Q: The target is a DUF2285 domain-containing protein from Pseudomonadota: MQVPVELDPDVADEAPSGPTITAYDEQHYVTYMRLLDASRDEADWTEAARIILHRDPATEEARTRHCWESHLARAQWLSKGGYRWILEQAIRKGL

The starting binder is a nanobody: QVQLVESGGGLVQAGGSLRLSCAASGRTSSVDAYGWFRQAPGKEREIVGAIFLRQGVIYYADSVRGRVTISRDYAQNTVYLQMNSLKPEDTAVYYCAAITLVPLAGTDELDVLAYWGQGTQVTVSS

Modelled complex:
Amino acid sequence: MQVPVELDPDVADEAPSGPTITAYDEQHYVTYMRLLDASRDEADWTEAARIILHRDPATEEARTRHCWESHLARAQWLSKGGYRWILEQAIRKGL
Amino acid sequence: QVQLVESGGGLVQAGGSLRLSCAASGRTSSVDAYGWFRQAPGKEREIVGAIFLRQGVIYYADSVRGRVTISRDYAQNTVYLQMNSLKPEDTAVYYCAAITLVPLAGTDELDVLAYWGQGTQVTVSS
């Protein structure tokens, strides 16, 4: 897919949670990789949210925590199963 | 349209190594991933691994993890599968696929298109 990728795109309050990969996911793969890096490095989620998601937990903690948790969960799903899903679809839909 | 030609297959003894090549041509700028797959006689085609180009991620199936390496030569538009410590169970036709993610009409989901090569036979003797 040839969708332009921004390095630091606007982030929705909630990441996708369905079993298929979306255009939002393609547009945010850099965001997802940064979240995985931060999680692996055991970074403080409030600092990561401020830097990566451009959200201030001091002003809206619950909304910011949800944004963080949903995007991290999505990134983890993509890294563990999402790439496999793409490959499984290639087999099933083969040209 | 993407055209793929696999090469490098052949007969090798158990414990040996082979390097497979996949030369890509055509509209390769739209490709999101190159995958290696295999199909043994009487079995379904299965994943070996893939390189996802924008993300720089290389995925390996559990059955081959640690024994295979995927790499790419950008100048020659070629993807490689290095296979080591080969076992008789690795005997199969190996296929390269070029994978493109496209919008699925009426949704925010992506569909998967794949262009396949004709395959190269790998036979591992005991």
């Amino acid at each position: 897919m040839q969708v332009p990728v921004e390095l630091d795109p606007d982030v929705a309050d909630e990441a996708p949670s369905g079993p298929t990969i979306t255009a939002y996911d393609e547009q945010h793969y850099v965001t997802y990789m940064r979240l995985l890096d931060a999680s692996r490095d055991e970074a403080d989620w409030t600092e990561a949210a401020r830097i990566i998601l451009h959200r201030d937990p001091a002003t809206e903690e619950a909304r910011t925590r949800h944004c963080w948790e949903s995007h991290l969960a999505r990134a983890q799903w993509l890294s563990k199963g999402g790439y496999r899903w793409i490959l499984e679809q290639a087999i099933r839909k083969g040209l | 349209q993407v055209q793929l030609v696999e090469s490098g297959g052949g007969l090798v003894q158990a414990g040996g190594s082979l390097r497979l090549s996949c030369a890509a041509s055509g509209r390769t700028s739209s490709v999101d991933a190159y995958g290696w797959f295999r199909q043994a006689p009487g079995k379904e085609r299965e994943i070996v691994g893939a390189i996802f180009l924008r993300q720089g991620v290389i995925y390996y199936a559990d059955s081959v993890r640690g024994r295979v390496t995927i790499s790419r030569d950008y100048a020659q538009n070629t993807v490689y599968l290095q296979m080591n410590s080969l076992k008789p169970e690795d005997t199969a036709v190996y296929y390269c696929a070029a994978i493109t993610l496209v919008p699925l009409a009426g949704t925010d989901e992506l569909d998967v298109l794949a262009y396949w090569g004709q395959g190269t036979q790998v036979t591992v003797s005991s």

Where do they meet?

A: The site is mostly helical. The target's Tyr83, Ile86, Leu87, Ala90 and Ile91 form a hydrophobic surface covered by the binder's framework and its CDR2 and CDR3 loops. CDR3 also follows target residues 20 to 23, while CDR2 reaches the target's Val3, Glu26 and Tyr29. Numbering is sequential along each chain, without an antibody scheme. All structures and effects here come from computation, not from experiment.

Q: What does p.Asp32Arg/p.Glu109Asp/p.Val112Pro/p.Ala114Phe do to the binder?

A: Asp32, in CDR1, lies near the target's like-charged Glu26. In CDR3, Glu109 hydrogen-bonds to the target's Thr20, Val112 rests against its Trp85, Ile86, Gln89 and Ala90, and Ala114 meets its Ala90. Predicted binding is much weaker, with no reliable placement of the binder. Proline may distort the loop, or phenylalanine crowd the helix.

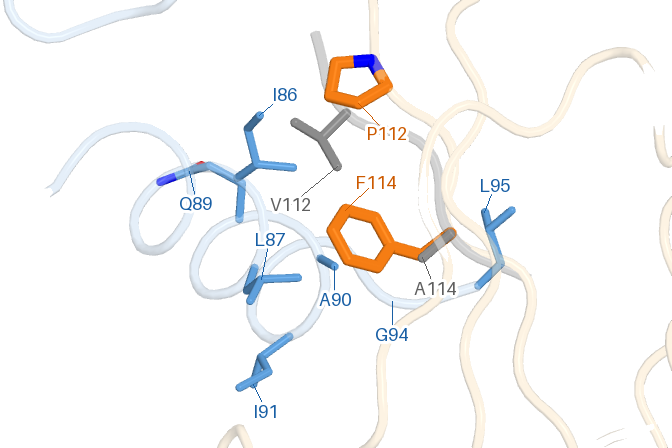
p.Val112Pro/p.Ala114Phe near target Gln89 and Ala90, overlaid on the earlier pose, with old side chains gray, new ones orange and target residues blue. Each close-up shows one of several predicted models, with close polar atoms joined by dashes; the text follows the consensus of the predictions, so the two can differ.

Q: And p.Asp32Phe/p.Arg54Ile/p.Asp108Asn/p.Ala114Met?

A: Besides positions 32 and 114, this changes Arg54 in CDR2, which forms a salt bridge with the target's Glu26, hydrogen-bonds to its Val3 backbone and touches its Val5 and Tyr29. Asp108, in CDR3, meets the target's Thr22 and Ala23. The mutant is predicted to bind more weakly, and its pose is uncertain. Losing arginine's polar contacts may contribute.

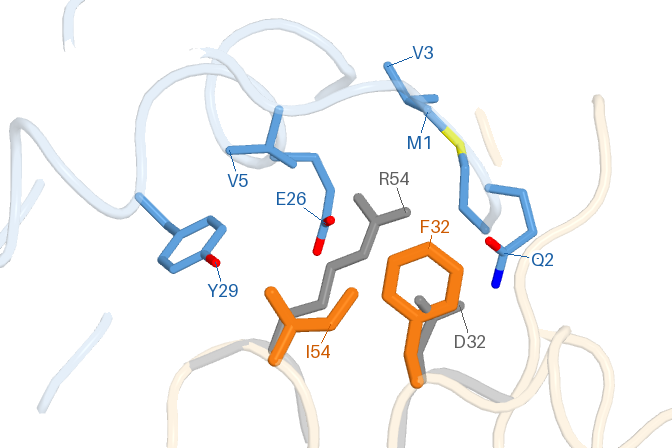
p.Arg54Ile/p.Asp32Phe near target Val3 and Glu26, overlaid on the earlier pose.

Q: How does p.Val57Ile/p.Leu113Glu fare?

A: Val57, in CDR2, leans on the target's Tyr83, while Leu113, in CDR3, has no consistent partner. The pair is predicted to stabilize the complex, giving a new parent sequence. Ile57 keeps that contact, Glu113 stays free, and the binder's Gln55 gains a hydrogen bond to the target's Glu26. Isoleucine may cover the aromatic ring better, though neither mutation is isolated.

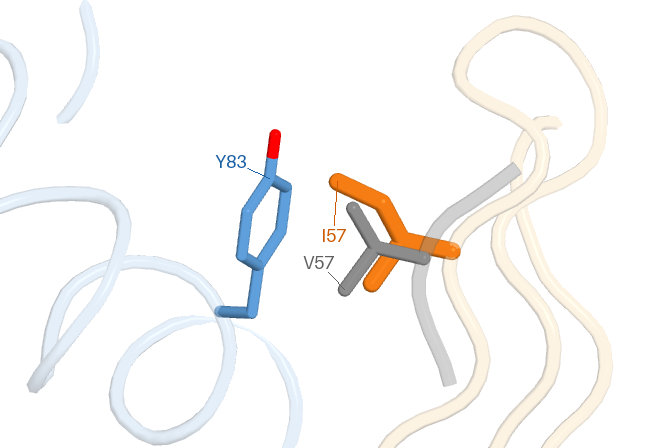
p.Val57Ile beside target Tyr83.

Q: What about p.Asp32Gly/p.Ala50Arg/p.Phe52Leu/p.Arg54Gly?

A: Asp32 now also touches the target's Met1, and Arg54 still holds its Val3 and Glu26. In CDR2, Ala50 meets the target's Leu87, and Phe52 its Tyr83, Ile86 and Leu87. Predicted affinity is far lower, and no dependable pose emerges. Plausible causes include forcing a large, charged residue against leucine and deleting the Arg54 side chain.

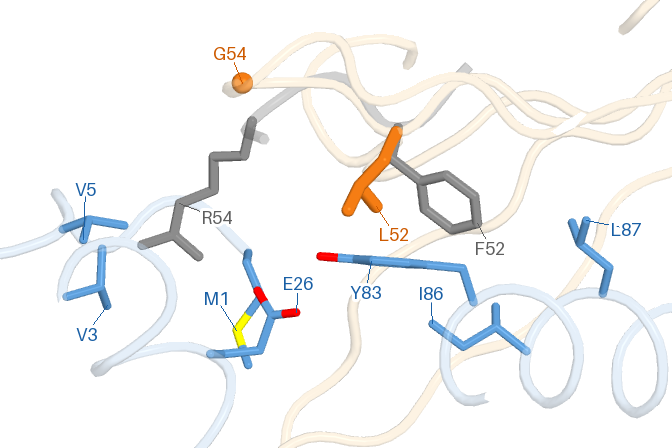
p.Arg54Gly/p.Phe52Leu near target Glu26 and Tyr83, overlaid on the earlier pose.

Q: What follows from p.Ser30Gly/p.Asp32Ser/p.Phe52Leu/p.Thr100Leu?

A: Ser30, in CDR1, shares a backbone hydrogen bond with the target's Met1. Asp32 and Phe52 sit as just described, and Thr100, in CDR3, has no lasting contact. Predicted binding is stronger, and this becomes the parent sequence.

Gly30 and Ser32 only graze the target's Gln2, Leu100 stays free, and Leu52 keeps just its Tyr83. The binder's Gln55 gains a hydrogen bond to that tyrosine and its Tyr59 reaches the target's Gly81, while CDR3 loses some contacts, including a backbone bond to the target's Ile21. Less charge repulsion near Glu26 and less bulk at binder position 52 could both help.

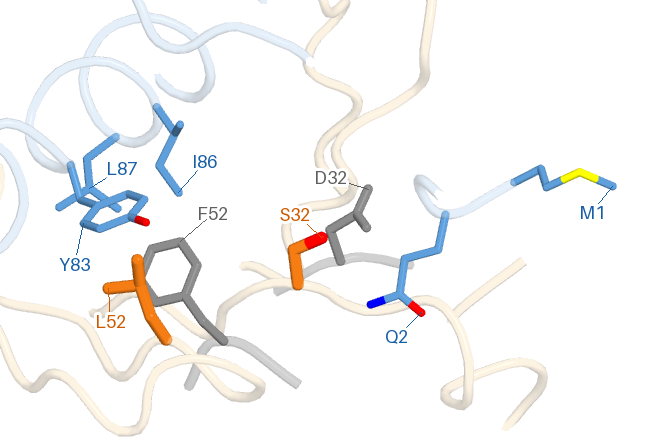
p.Phe52Leu/p.Asp32Ser with target Gln2, Tyr83, Ile86 and Leu87.

Q: What does p.Ser29Glu/p.Gly30Pro do?

A: Both CDR1 residues merely brush the target's Gln2. Predicted affinity is essentially unchanged, so the parent sequence stays. Pro30 rests against Gln2 and adds a backbone hydrogen bond, while Glu29 remains marginal. Contacts with this probably flexible terminus may be worth little.

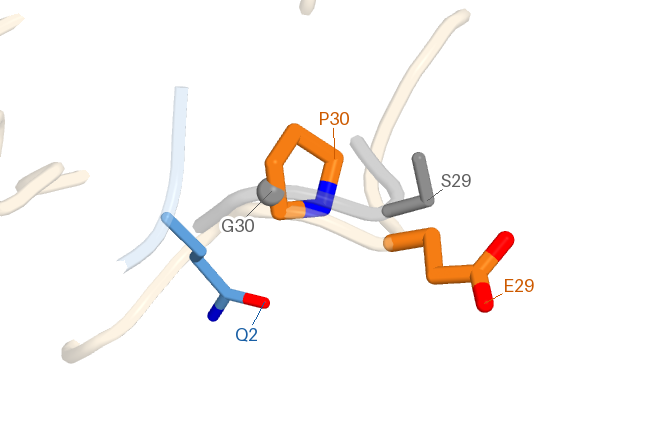
p.Gly30Pro/p.Ser29Glu beside target Gln2.

Q: And p.Leu52Val alone?

A: Leu52 lies against the target's Tyr83. The mutant is predicted to bind more tightly and becomes the parent sequence. Val52 keeps that contact, and the binder's Ile99 gains the target's Ile86, although Arg54 leaves the target's Val5 and Val112 leaves its Ala90. A compact hydrophobic side chain probably lets the neighboring residues settle better against the helix.

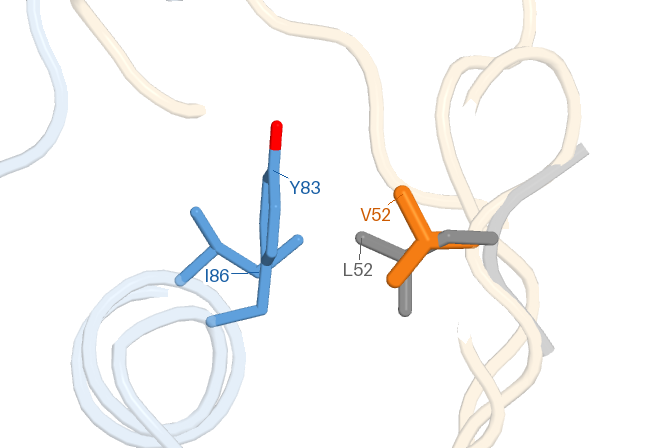
p.Leu52Val with target Tyr83 and Ile86.

Q: What happens with p.Asp108Glu/p.Leu110Asp?

A: Asp108 hydrogen-bonds to the target's Thr22 and to the backbone of its Ala23 and Tyr24. Leu110, also in CDR3, covers its Ile21, Thr22 and Ala23. The pair is predicted to destabilize the complex greatly, leaving the pose unresolved. Glutamate may overshoot those hydrogen bonds, and aspartate puts charge where a hydrocarbon fitted.

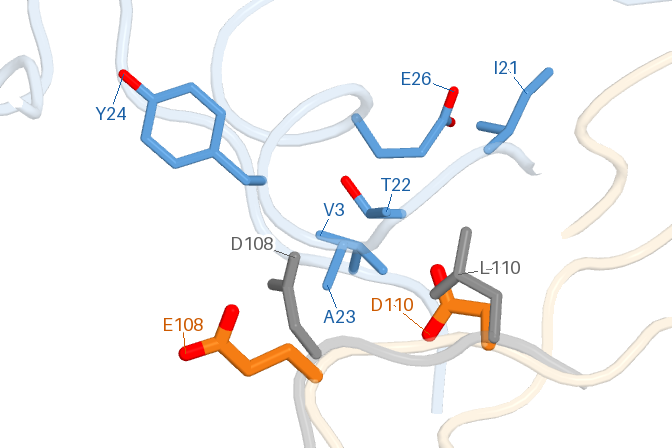
p.Leu110Asp/p.Asp108Glu near target Ile21 to Tyr24, overlaid on the earlier pose.

Q: How about p.Leu101Phe?

A: Leu101, in CDR3, touches the target's Glu26 and Ile86. Predicted binding is about the same, and the parent sequence is kept. Phe101 retains both contacts, reaches the target's Ile21 and forms a backbone hydrogen bond with its Met1. There seems to be room for a larger hydrophobic group, with no clear benefit.

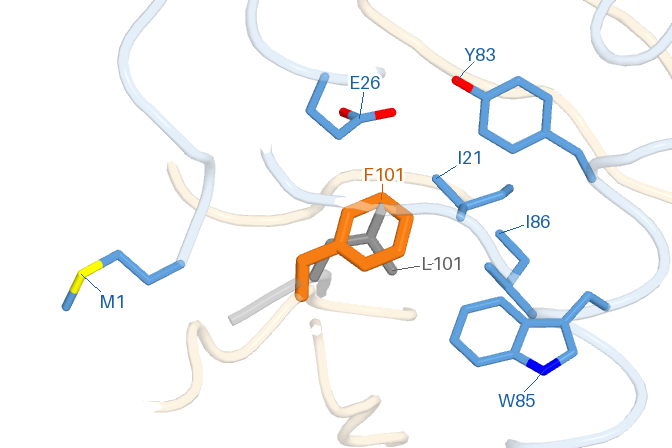
p.Leu101Phe among target Met1, Ile21, Glu26 and Ile86.

Q: What comes of p.Val52Leu/p.Arg54Gly/p.Ile99Tyr/p.Val102Ile?

A: Val52 meets the target's Tyr83, and Arg54 its Val3 backbone and Tyr29. In CDR3, Ile99 contacts the target's Ile86 and Ala90, while Val102 skims its Met1. Predicted affinity falls steeply, and the binder cannot be placed with confidence. Leucine is already the less favored choice at 52, glycine removes arginine's reach, and tyrosine may be too bulky.

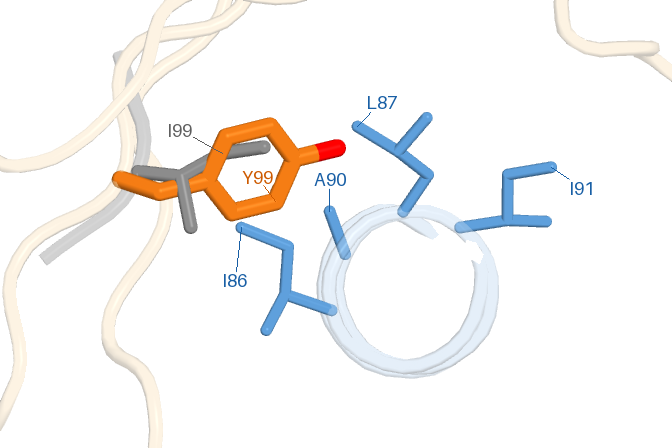
p.Ile99Tyr near target Ile86 and Ala90, overlaid on the earlier pose.

Q: And p.Val52Ile/p.Tyr59Phe/p.Leu101Lys/p.Asp111Val?

A: Val52 and Leu101 sit as before. Tyr59, beside CDR2's other contacts, touches the target's Gly81, Arg84 and Leu87 and hydrogen-bonds to that arginine. Asp111, in CDR3, forms a salt bridge with the target's Lys93. The mutant is predicted to bind far more weakly, without a trustworthy pose. It removes a hydroxyl and a salt bridge while adding charge beside the target's Ile86, and any of these could matter.

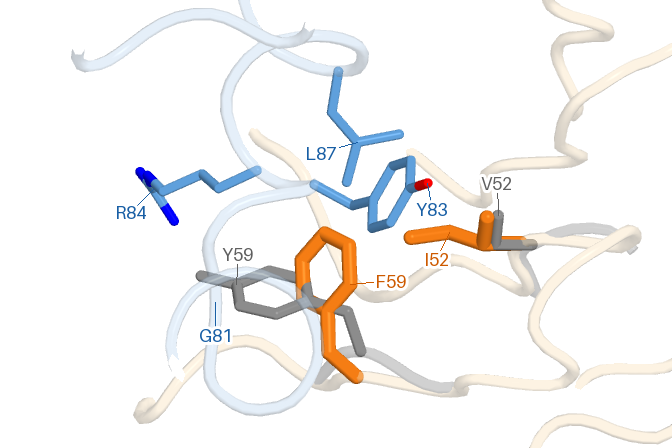
p.Tyr59Phe/p.Val52Ile near target Tyr83 and Arg84, overlaid on the earlier pose.

Q: What is the effect of p.Val31Ile/p.Ser32Asn/p.Tyr59His/p.Leu110Ser?

A: In CDR1, Val31 grazes the target's Gln2 and Ser32 its Glu26. Tyr59 lies by the target's Arg84 and Leu87, and Leu110 over its residues 21 to 23. Predicted binding is much weaker, with the arrangement in doubt. Histidine and serine both offer less hydrophobic surface, which may loosen separate parts of the interface.

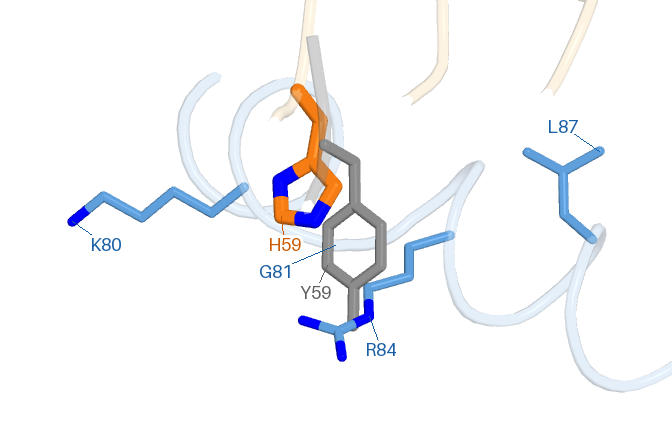
p.Tyr59His with target Gly81, Arg84 and Leu87.

Q: What about p.Pro103His/p.Asp108Leu/p.Leu110Tyr/p.Ala114Gly?

A: All lie in CDR3. Pro103 touches the target's Gln2 and Val3, Asp108 and Leu110 hold its residues 21 to 24, and Ala114 meets its Ala90. These mutations are predicted to destabilize the complex severely, and no convincing pose remains. Leucine cannot replace aspartate's side-chain hydrogen bonds, and the other changes may reshape the loop.

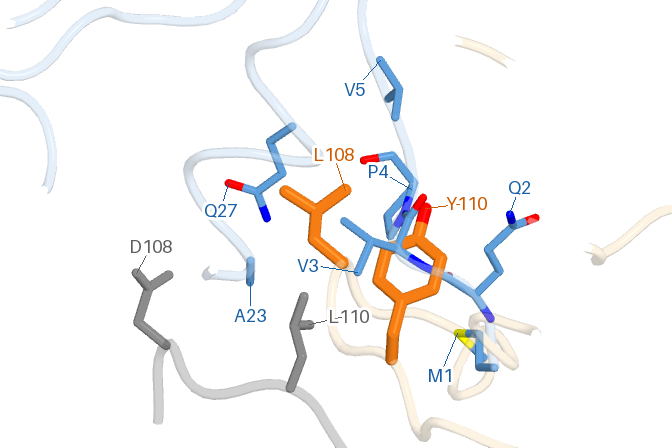
p.Asp108Leu/p.Leu110Tyr near target Val3 and Ala23, overlaid on the earlier pose.

Q: How does p.Ser32Asn/p.Arg54Thr compare?

A: Ser32 is in slight contact with the target's Glu26, while Arg54 bonds to its Val3 backbone and leans on its Tyr29. Predicted affinity is much lower, and the pose is unreliable. Threonine is probably too short to replace arginine. Every mutant lacking Arg54 fares poorly, although each carries other changes.

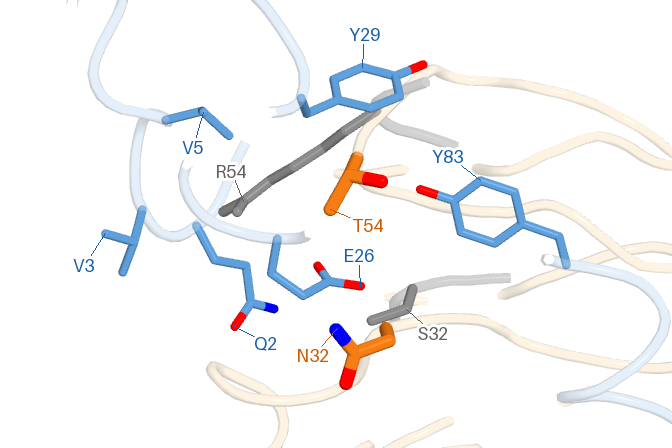
p.Arg54Thr/p.Ser32Asn with target Val3, Glu26 and Tyr29.

Q: And p.Leu101Lys by itself?

A: Leu101 sits between the target's Glu26 and Ile86. The mutant is predicted to bind much more weakly, with no settled pose. Lysine might seem a good partner for glutamate, but since leucine and phenylalanine both fit, the position likely needs hydrophobic character. This mutation could alone account for the earlier combination containing it.

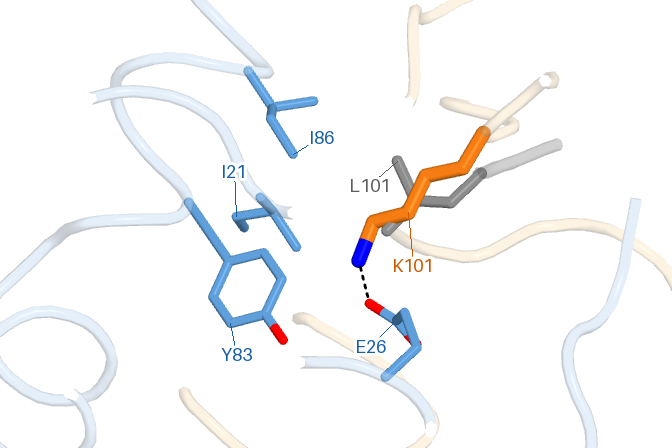
p.Leu101Lys among target Ile21, Glu26, Tyr83 and Ile86.

Q: What does p.Ser32Asp/p.Val52Phe/p.Val102Pro/p.Asp108Gly do?

A: Ser32 and Val102 brush the target's Glu26 and Met1, respectively. Val52 meets its Tyr83, and Asp108 bonds to its residues 22 to 24. Predicted binding is far weaker, and the placement is unclear. Renewed charge repulsion at 32, bulk at 52 and lost hydrogen bonds at 108 are all candidates.

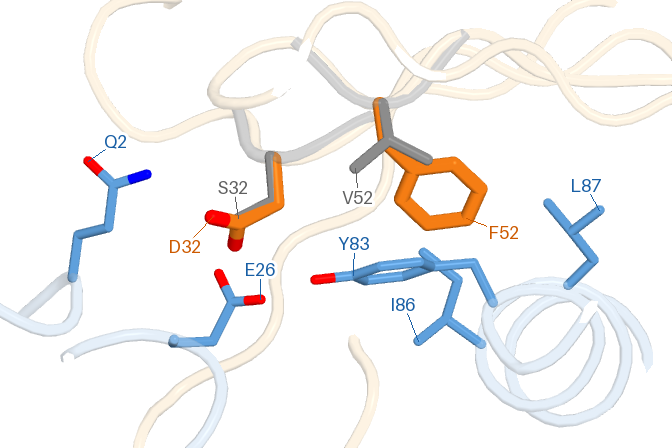
p.Val52Phe/p.Ser32Asp near target Glu26 and Tyr83, overlaid on the earlier pose.

Q: What about p.Gly30Ser/p.Val52Phe?

A: Gly30 skims the target's Gln2, and Val52 rests on its Tyr83. Restoring these starting residues is predicted to destabilize the complex greatly. Ser30 stays marginal, while Phe52 regains the target's Ile86 and Leu87. However, the binder's Gln55 loses its hydrogen bond to Tyr83, Tyr59 leaves the target's Gly81, and Ile99 leaves its Ile86. The ring may gain contacts at its neighbors' expense, though it is not changed alone.

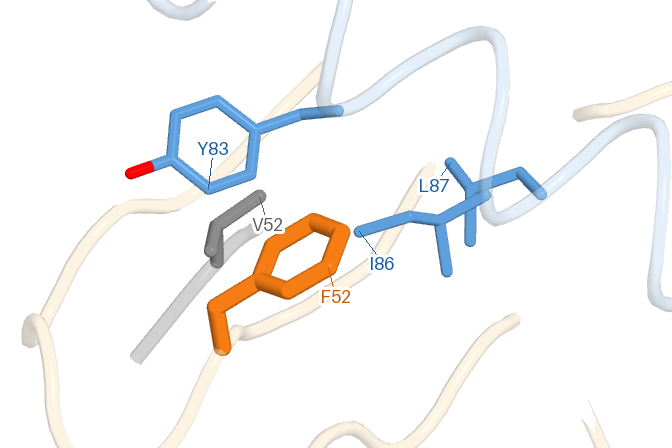
p.Val52Phe against target Tyr83, Ile86 and Leu87.

Q: And p.Gly35Ser?

A: Gly35, at the end of CDR1, makes only faint contact with the target's Leu87. Predicted affinity is much lower. Ser35 touches that leucine just as lightly, and the binder's Arg54 gains the target's Val5, so the contacts do not explain the drop. There may be little room for a polar side chain here.

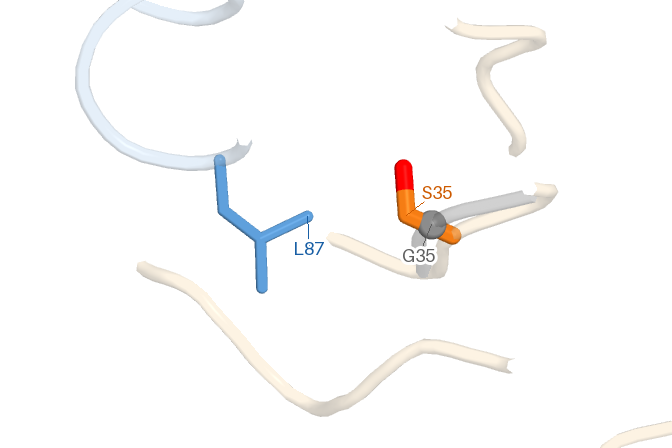
p.Gly35Ser beside target Leu87.

Q: What does p.Ala50Leu do?

A: Ala50 lies directly against the target's Leu87. Predicted binding is much weaker, and no credible pose is found. Leucine preserves the hydrophobic character, so size is the likely problem, consistent with the earlier mutant carrying arginine here.

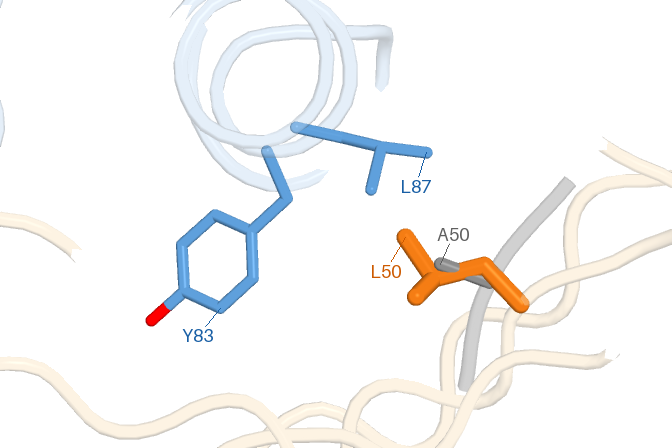
p.Ala50Leu with target Tyr83 and Leu87.

Q: Which design is best overall?

A: The parent sequence carrying p.Ser30Gly/p.Asp32Ser/p.Phe52Val/p.Val57Ile/p.Thr100Leu/p.Leu113Glu is predicted to bind far more tightly than the starting nanobody, with a confidently modelled interface.

Its sequence is: QVQLVESGGGLVQAGGSLRLSCAASGRTSGVSAYGWFRQAPGKEREIVGAIVLRQGIIYYADSVRGRVTISRDYAQNTVYLQMNSLKPEDTAVYYCAAILLVPLAGTDELDVEAYWGQGTQVTVSS

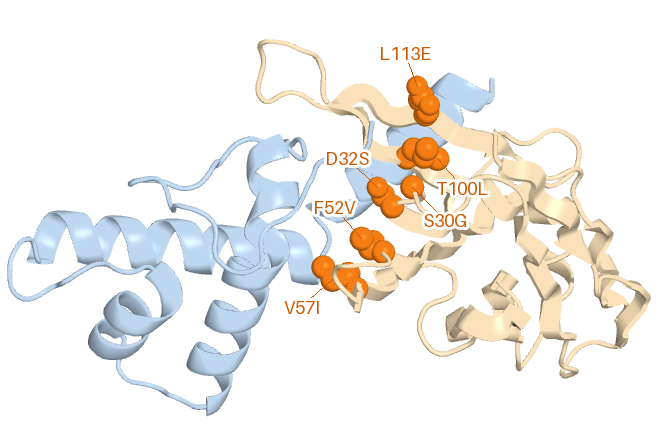
The final complex, with the target pale blue, the binder pale orange and side chains that differ from the start as orange spheres.

Q: What does this target want from a binder?

A: The predictions favor closely fitted hydrophobic cover for the target's helix from Tyr83 to Ile91. The binder supplies it through Phe37, Ile47, Ile57, Tyr59, Ile99, Val112 and Trp116. Single mutations give the clearest preferences: compact valine at 52, small residues at 35 and 50, and leucine or phenylalanine at 101.

Around that core, the predictions favor keeping Arg54 against the target's Val3 backbone, Gln55 bonded to its Glu26 and Tyr83, Asp108 and Leu110 along its residues 21 to 24, and Asp111 opposite its Lys93. That support is less direct, since it comes from modelled contacts and combined mutations. The predictions argue against bulk beside the target's Leu87, lysine at binder position 101 and, more tentatively, an acidic residue at 32. Extra contacts alone do not ensure higher predicted affinity.